Researcher: A leucine on a helix of the DUF6968 domain-containing protein from Devosiaceae sits amid the side chains of our starting minibinder.

The target sequence is MLAGARTLTIDTSSGPVPVEIRLYLPEPYDTMFHARYEIDWPEGMVKSHSVGNDAIAALHGAIEKIGTELYLSKPHHDRTLWWLKPWLGYGFPLPKGARDLLIGHDQEFYGLDK

The starting binder is MTIYEKMLQLAEENGEDGIYAVVKEIKENATPEEVIEIIELLNENFGISEDQLEWAKKDIRYANLLLEKFFGDDEEALKEFVEQLAQ

A model of the two together, with the target as the first chain:
């Protein structure tokens, strides 16, 4: 069951292309919880998950992993990936050790000085 | 001592808890040079893109972000990585 979705845009030579991000409700798995996510990149969908001691921890971890995927992506490094406006951030955090990589509003909301 | 030898020693010294000891040491104490060595080992076993490896080699912040990707809370990936170290 879907928990939420967000669509980013990649600017390509052929025009803008959507990238849908889907986060699913956590599910019990063994003694833990798994929160699945999907990122529908033009070159191929990425599927992964986060594991947490409870559903909230799994969701939090998944949101951080999504942020990690976005900031590790080539469209991010090429400055062609955007949400709302170019280089404004994507509305996702990064793990503590990497927060100085955040851009725009992501830096203001999730950055080291907060 | 190489980061590989250190990880193997930790796995041997801690028995069944070796996986967790190795991950903790990497996350808390690995030097920038050791992080790159770990990333290269991951590339051999888990398939990191050429772009990501190049970014990690040029900027320790991206190397650390890759480590967080693989060593966050994914117990299965951690077990496979530690098992490969023991071989």
């Amino acid at each position: 069951m879907l928990a939420g979705a967000r669509t980013l845009t990649i600017d390509t030579s052929s025009g803008p292309v959507p990238v849908e991000i889907r986060l699913y409700l956590p599910e019990p798995y063994d003694t833990m919880f798994h929160a699945r996510y999907e990122i529908d990149w033009p070159e191929g969908m990425v599927k992964s998950h986060s594991v947490g001691n409870d559903a909230i921890a799994a969701l939090h971890g998944a949101i951080e992993k999504i942020g990690t995927e976005l900031y590790l992506s080539k469209p991010h490094h090429d400055r062609t990936l955007w949400w709302l406006k170019p280089w404004l951030g994507y509305g996702f955090p990064l793990p503590k050790g990497a927060r100085d990589l955040l851009i725009g509003h992501d830096q203001e909301f999730y950055g080291l000085d907060k | 001592m190489t980061i590989y030898e250190k990880m193997l020693q930790l796995a041997e010294e801690n028995g069944e808890d070796g996986i967790y000891a190795v991950v903790k040491e990497i996350k808390e104490n690995a030097t920038p040079e050791e992080v790159i060595e770990i990333i290269e080992l991951l590339n051999e076993n888990f398939g990191i893109s050429e772009d990501q490896l190049e970014w990690a080699k040029k900027d320790i912040r991206y190397a650390n972000l890759l480590l967080e990707k693989f060593f966050g809370d994914d117990e299965e990936a951690l077990k496979e990585f530690v098992e490969q170290l023991a071989q």

How do they meet?

Modeller: All the structures and binding effects here are computed, not measured. That leucine is target L72, contacted by binder W55 from helix 4 and L65, L66 and K69 from helix 5. Binder R61 and K69 form salt bridges with target D100 and E69, respectively. Each variant is compared with the parent sequence, meaning the best design so far.

Researcher: Can L66K be regarded as beneficial for engaging the target?

Modeller: No, it is predicted to be inconsequential. Leucine rests against target L72, whereas lysine only grazes it. Binder W55 also loses L72, and binder D73 loses its hydrogen bonds to target S50 and V51. These contacts seem dispensable, but without a gain, L66 stays.

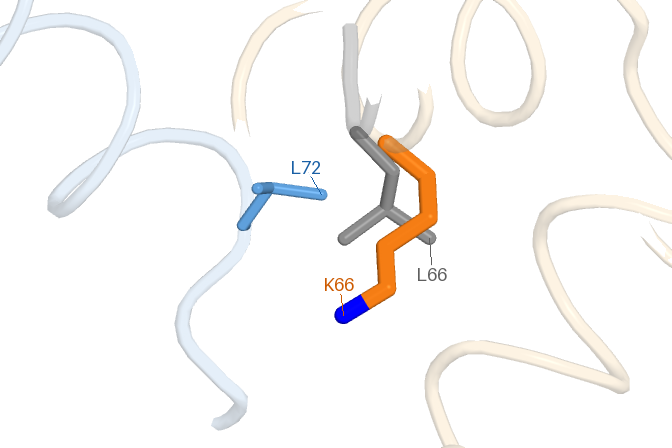
L66K beside target L72, with the old side chain gray, the new one orange and the target blue. Only one of the repeated predictions is pictured each time, with dashes for its possible hydrogen bonds; a bond that most other predictions lack is treated as absent in the text.

Researcher: Does D73I, in a binder loop, enhance binding?

Modeller: No, predicted binding is essentially unaltered. Aspartate hydrogen-bonds to target S50 and the V51 backbone, while isoleucine leans on target K65 instead. The new packing may offset the lost polar contacts. D73 stays.

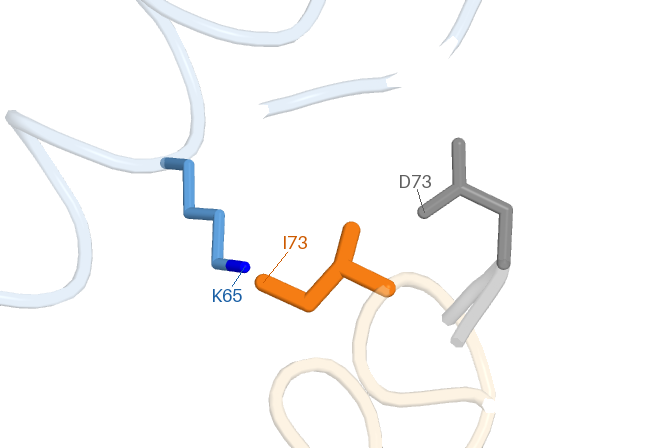
D73I with target K65, the old binder laid onto the new pose.

Researcher: Does E76A compromise binding relative to the parent sequence?

Modeller: No, the two roughly match in the prediction. Neither side chain at this helix 6 position keeps contact with the target, which probably explains why removing the charge matters so little. E76 stays.

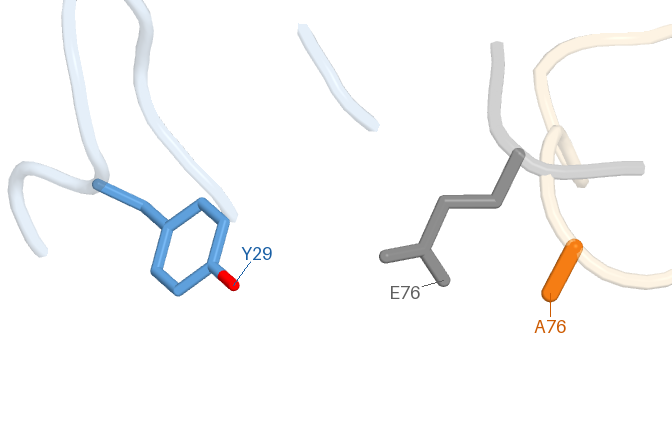
E76A shown with target Y29.

Researcher: True or false: R61K/G72A changes binding very little.

Modeller: False; predicted binding improves. On helix 5, lysine preserves arginine's packing against target D100 and L101 and its salt bridge to D100. In the loop, glycine has no stable contact, but alanine touches target K65 and hydrogen-bonds to it through the binder backbone. Binder Y62 trades target L101 for L72, while binder W55 loses target L72 and S73. Neither change is isolated, so the credit belongs to the pair, and both enter the parent sequence.

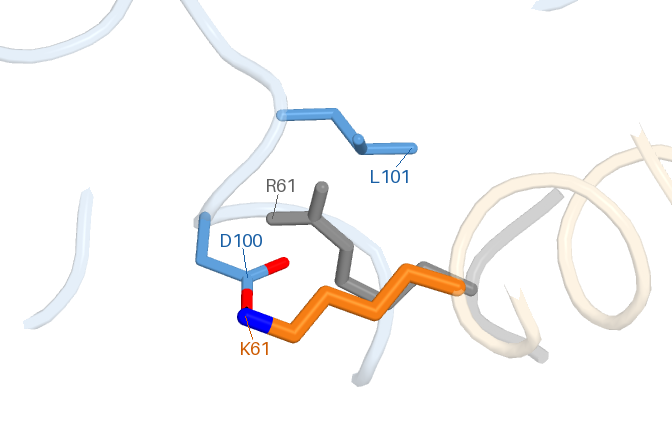
R61K with target D100 and L101.

Researcher: Is Q52N/K69M beneficial for engaging the target?

Modeller: No, it is predicted to be highly detrimental and is dropped. In the parent sequence, Q52 on helix 4 just brushes target L72, while K69 lies against L72 and pairs with target E69. Methionine cannot form that salt bridge, a possible cause, but the variant has no reliable pose and the changes cannot be separated.

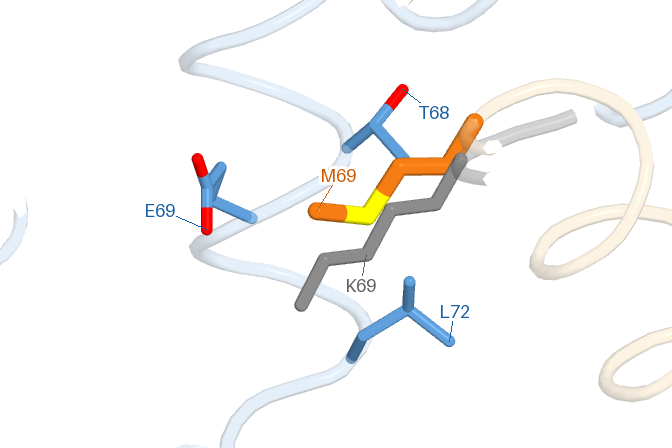
K69M with target T68, E69 and L72.

Researcher: Does the L65I/K69D variant enhance binding?

Modeller: No, it sharply reduces predicted binding and is set aside. Binder L65 sits in a largely hydrophobic patch formed by target T68, Y71, L72, L94, A98 and L101. Isoleucine branches closer to the backbone and may fit poorly, while aspartate at binder position 69 could repel target E69. Both are inferences, since the variant's placement is uncertain.

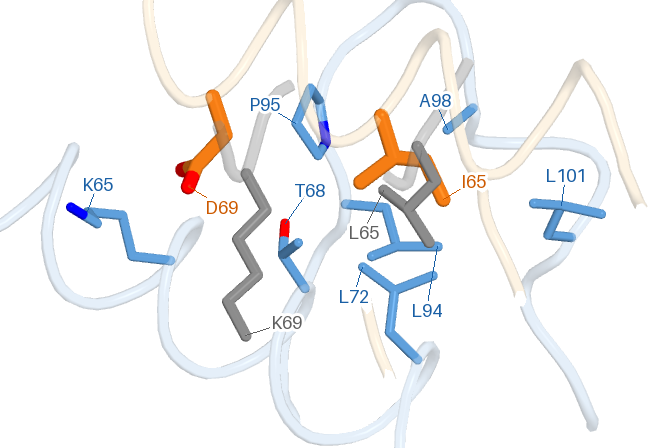
L65I/K69D with target K65, T68, L72, L94, P95, A98 and L101.

Researcher: Does L65M/K69Q compromise binding?

Modeller: Yes, severely in the prediction, so the parent sequence stands. Methionine is hydrophobic but shaped differently from leucine, and glutamine lacks the charge to pair with target E69. With no trustworthy pose, either or both could be responsible.

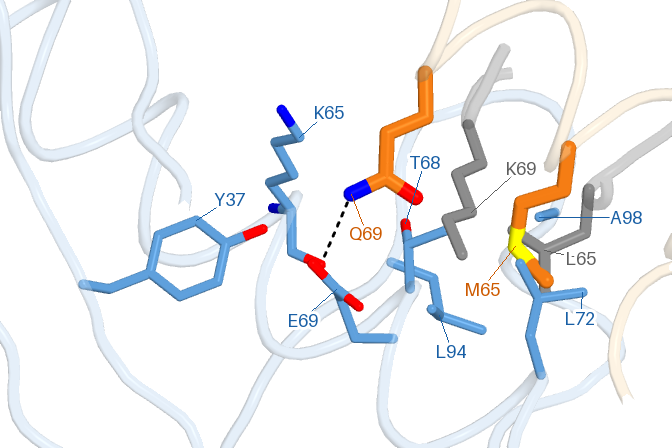
L65M/K69Q with target Y37, K65, T68, E69, L72, L94 and A98.

Researcher: True or false: L65T alone changes binding very little.

Modeller: False; predicted binding deteriorates greatly, and no dependable pose emerges. This isolates binder position 65. Threonine is shorter and more polar than leucine, so it probably underfills the patch around target L72 and puts a hydroxyl in greasy surroundings. L65 stays.

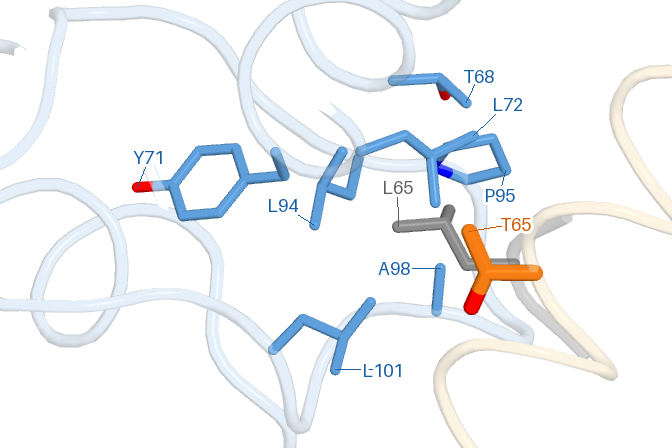
L65T with target T68, Y71, L72, L94, P95, A98 and L101.

Researcher: Can E68Y, on helix 5, be regarded as beneficial?

Modeller: Yes, the predicted benefit is large. Glutamate contacts only target P95, whereas tyrosine covers target P95, G97 and A98 and hydrogen-bonds to the K96 backbone. A flat ring plausibly suits this loop, where small residues leave the main chain accessible. Binder Y20 also gains contact with target K96, and binder K27 forms a salt bridge to target D100 as binder K61 loses its own. Y68 joins the parent sequence.

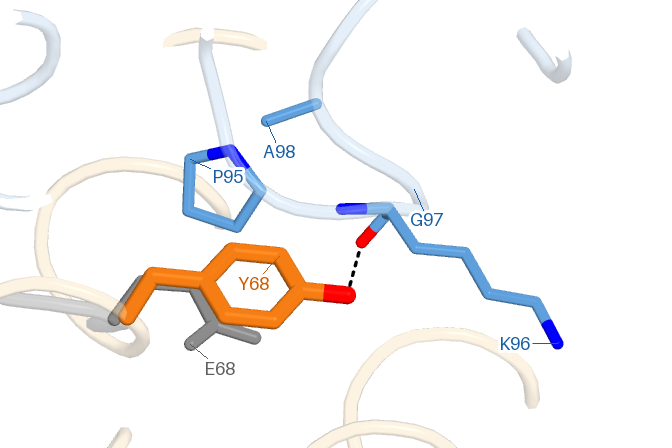
E68Y with target P95, K96, G97 and A98.

Researcher: Does T2N enhance binding?

Modeller: No, computed binding is about the same. This loop position near the binder's amino terminus makes no lasting target contact as threonine or asparagine. T2 stays.

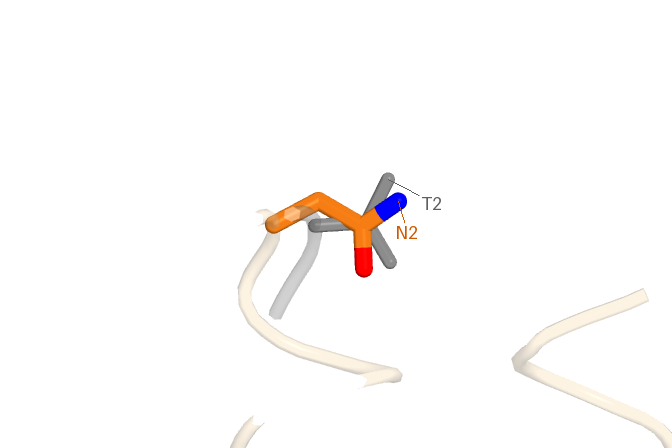
T2N, with no target residue close enough to draw.

Researcher: Does D51V/L65V compromise binding relative to the parent sequence?

Modeller: Yes, the predicted loss is large, and neither change is kept. D51 on binder helix 4 forms a salt bridge with target K74, which valine cannot do. At binder position 65, the shorter valine may fall short of target T68, Y71, L72 and L101. That would fit L65T, but the pose is unresolved and the blame cannot be divided.

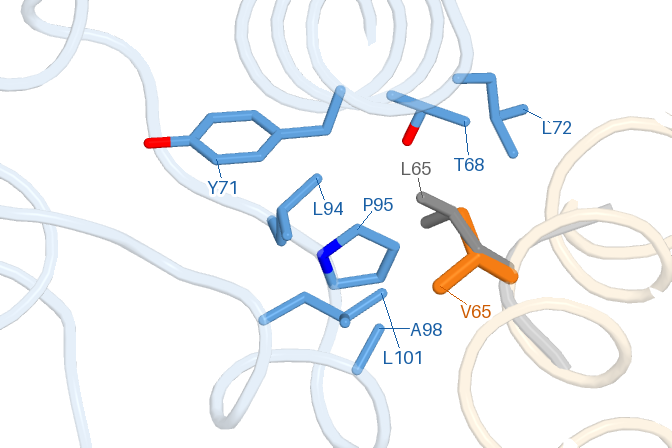
L65V with target T68, Y71, L72, L94, P95, A98 and L101.

Researcher: True or false: Y20R, on helix 2, changes binding very little.

Modeller: False; modelled binding deteriorates sharply. Tyrosine lies against target K96, while arginine finds no steady partner, perhaps because the positive charges repel. Binder K27 also gives up its salt bridge to target D100, and binder L65 loses target Y71 and L101 while gaining P95. The change is discarded.

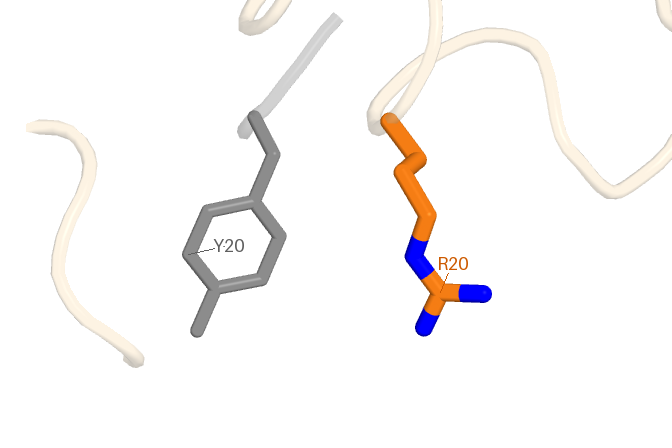
Y20R, with the old binder laid onto the new pose and no target residue close enough to draw.

Researcher: Is K61Y/L66A beneficial for engaging the target?

Modeller: No, it is predicted to be strongly detrimental and is dropped. Like lysine, tyrosine contacts target D100 and L101, and it adds a hydrogen bond to D100, but binder K27 loses its salt bridge there. Alanine scarcely reaches target L72, and binder Q52 loses its hydrogen bond to that residue's backbone. The earlier tolerance of L66K casts suspicion on K61Y, though that involves a different side chain and parent sequence.

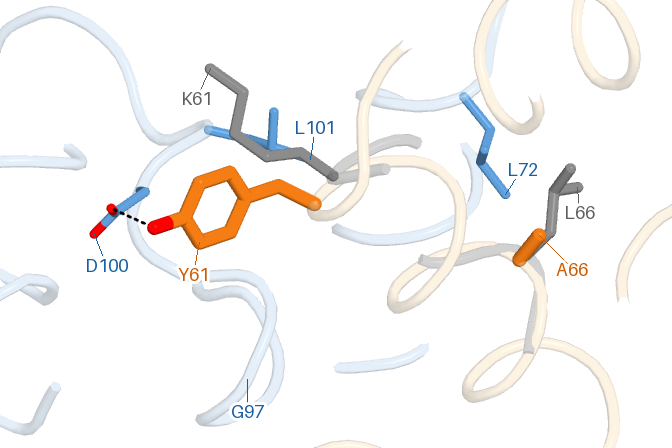
K61Y/L66A with target L72, G97, D100 and L101.

Researcher: Does the Y20D variant enhance binding?

Modeller: Yes, it enhances predicted binding and becomes the parent sequence. Aspartate keeps tyrosine's contact with target K96, and binder V23 now meets target G97. A negative charge near that lysine may help, consistent with arginine's opposite effect, although no salt bridge to K96 appears.

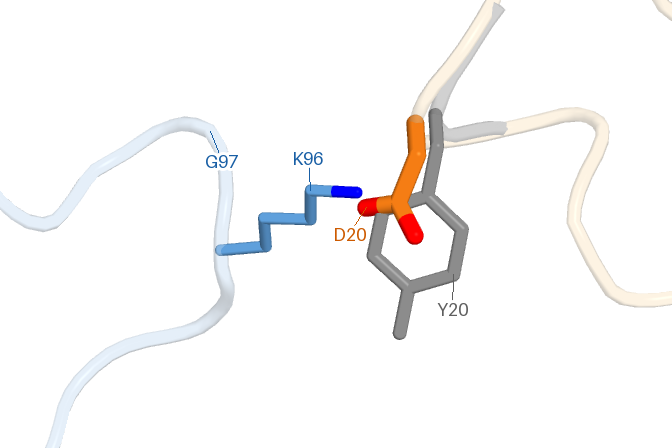
Y20D with target K96 and G97.

Researcher: Does Y62F, on helix 5, compromise binding?

Modeller: No, it is expected to roughly match the parent sequence. Tyrosine contacts target L101, while phenylalanine contacts target L72. Binder Q52 loses its hydrogen bond to the L72 backbone, and binder W55 loses target S73. The hydroxyl appears unnecessary, but removing it gains nothing, so Y62 stays.

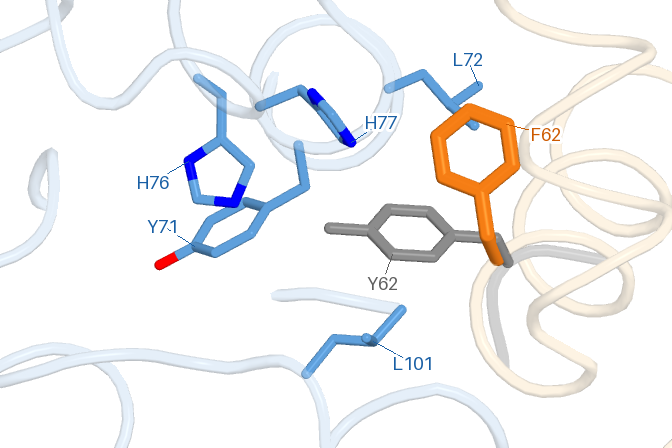
Y62F with target Y71, L72, H76, H77 and L101.

Researcher: True or false: K61Y/D73K changes binding very little.

Modeller: False; predicted binding deteriorates greatly, and the pair is rejected. Tyrosine retains the packing against target D100 and L101. Binder D73 hydrogen-bonds to the target V51 backbone and forms a salt bridge with target K65, whereas lysine merely skims target G61. Repulsion from K65 is plausible, but K61Y also appears in the unfavorable K61Y/L66A variant, so either change could be responsible.

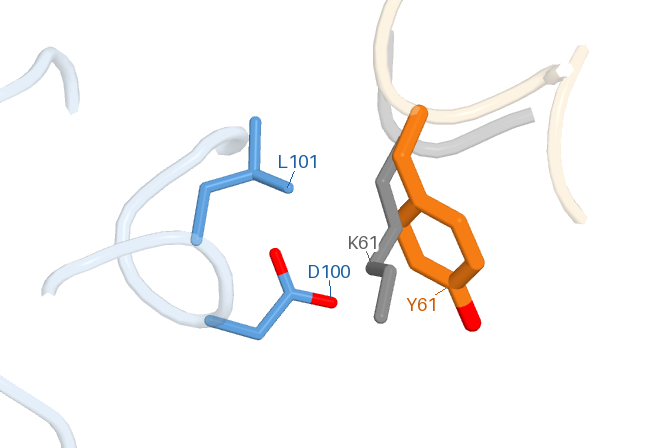
K61Y with target D100 and L101.

Researcher: Can Y68E, which restores the starting residue, be regarded as beneficial?

Modeller: No, it is computed to be very detrimental. Tyrosine covers target P95, G97 and A98, here hydrogen-bonding to the G97 backbone, while glutamate holds no stable contact. Binder D20 also loses target K96, and binder V23 and K27 lose their contacts with target G97. This suggests the ring helps seat helix 2 against that loop. Y68 stays.

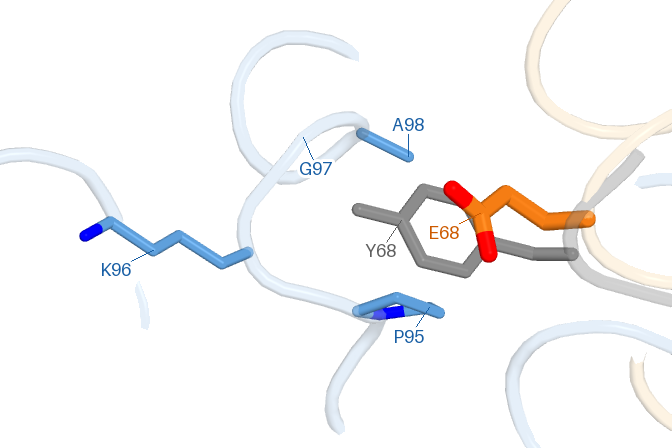
Y68E with target P95, K96, G97 and A98.

Researcher: Does Y68M enhance binding?

Modeller: No, it reduces predicted binding, though less than glutamate does. Methionine still touches target P95 and G97 but loses A98 and the backbone hydrogen bond, and the same helix 2 contacts disappear. A flexible hydrophobic chain apparently replaces only part of what tyrosine supplies, so Y68 is retained.

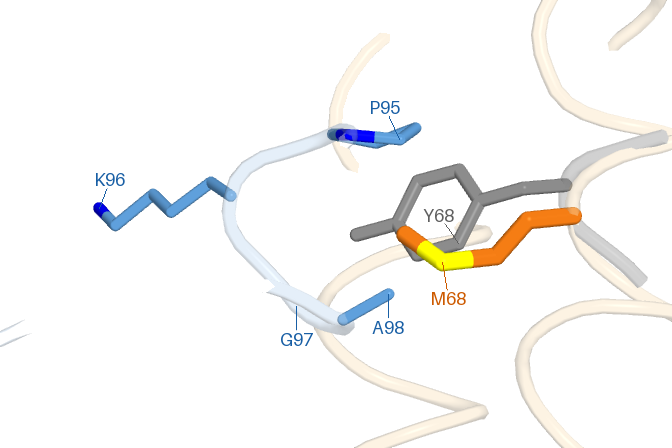
Y68M with target P95, K96, G97 and A98.

Researcher: Which design is best overall?

Modeller: The one carrying Y20D/R61K/E68Y/G72A. It is predicted to bind far better than the starting binder, and its interface is modelled with confidence.

Its sequence is MTIYEKMLQLAEENGEDGIDAVVKEIKENATPEEVIEIIELLNENFGISEDQLEWAKKDIKYANLLLYKFFADDEEALKEFVEQLAQ

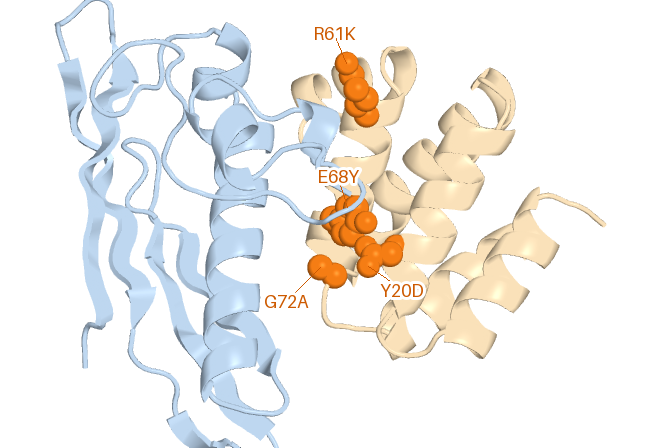
The whole final complex, with the target pale blue, the binder pale orange and the side chains that differ from the start as orange spheres.

Researcher: What does this target want from a binder?

Modeller: The predictions favor leucine at binder position 65, against target T68, Y71, L72 and L101, and tyrosine at binder position 68, across the target loop from P95 to A98. Beside target K96, they favor aspartate over tyrosine at binder position 20. Single changes support each of these choices.

Evidence from paired changes is less direct. It favors binder K61 by target D100 together with binder A72 by target K65, and keeping binder K69 and D51 opposite target E69 and K74, respectively. Binder W55 contacts target S73, K74 and H77, but its importance is untested. Binder positions 2, 62, 66, 73 and 76 each tolerate the single change tried.

The predictions argue against threonine at binder position 65, glutamate or methionine at 68, and arginine at 20. More tentatively, they discourage other replacements for binder L65, removing the positive charge at 69, tyrosine at 61 and lysine at 73. Overall, they favor a well-fitted leucine in the hydrophobic patch, a tyrosine on the neighboring loop and complementary charges around both.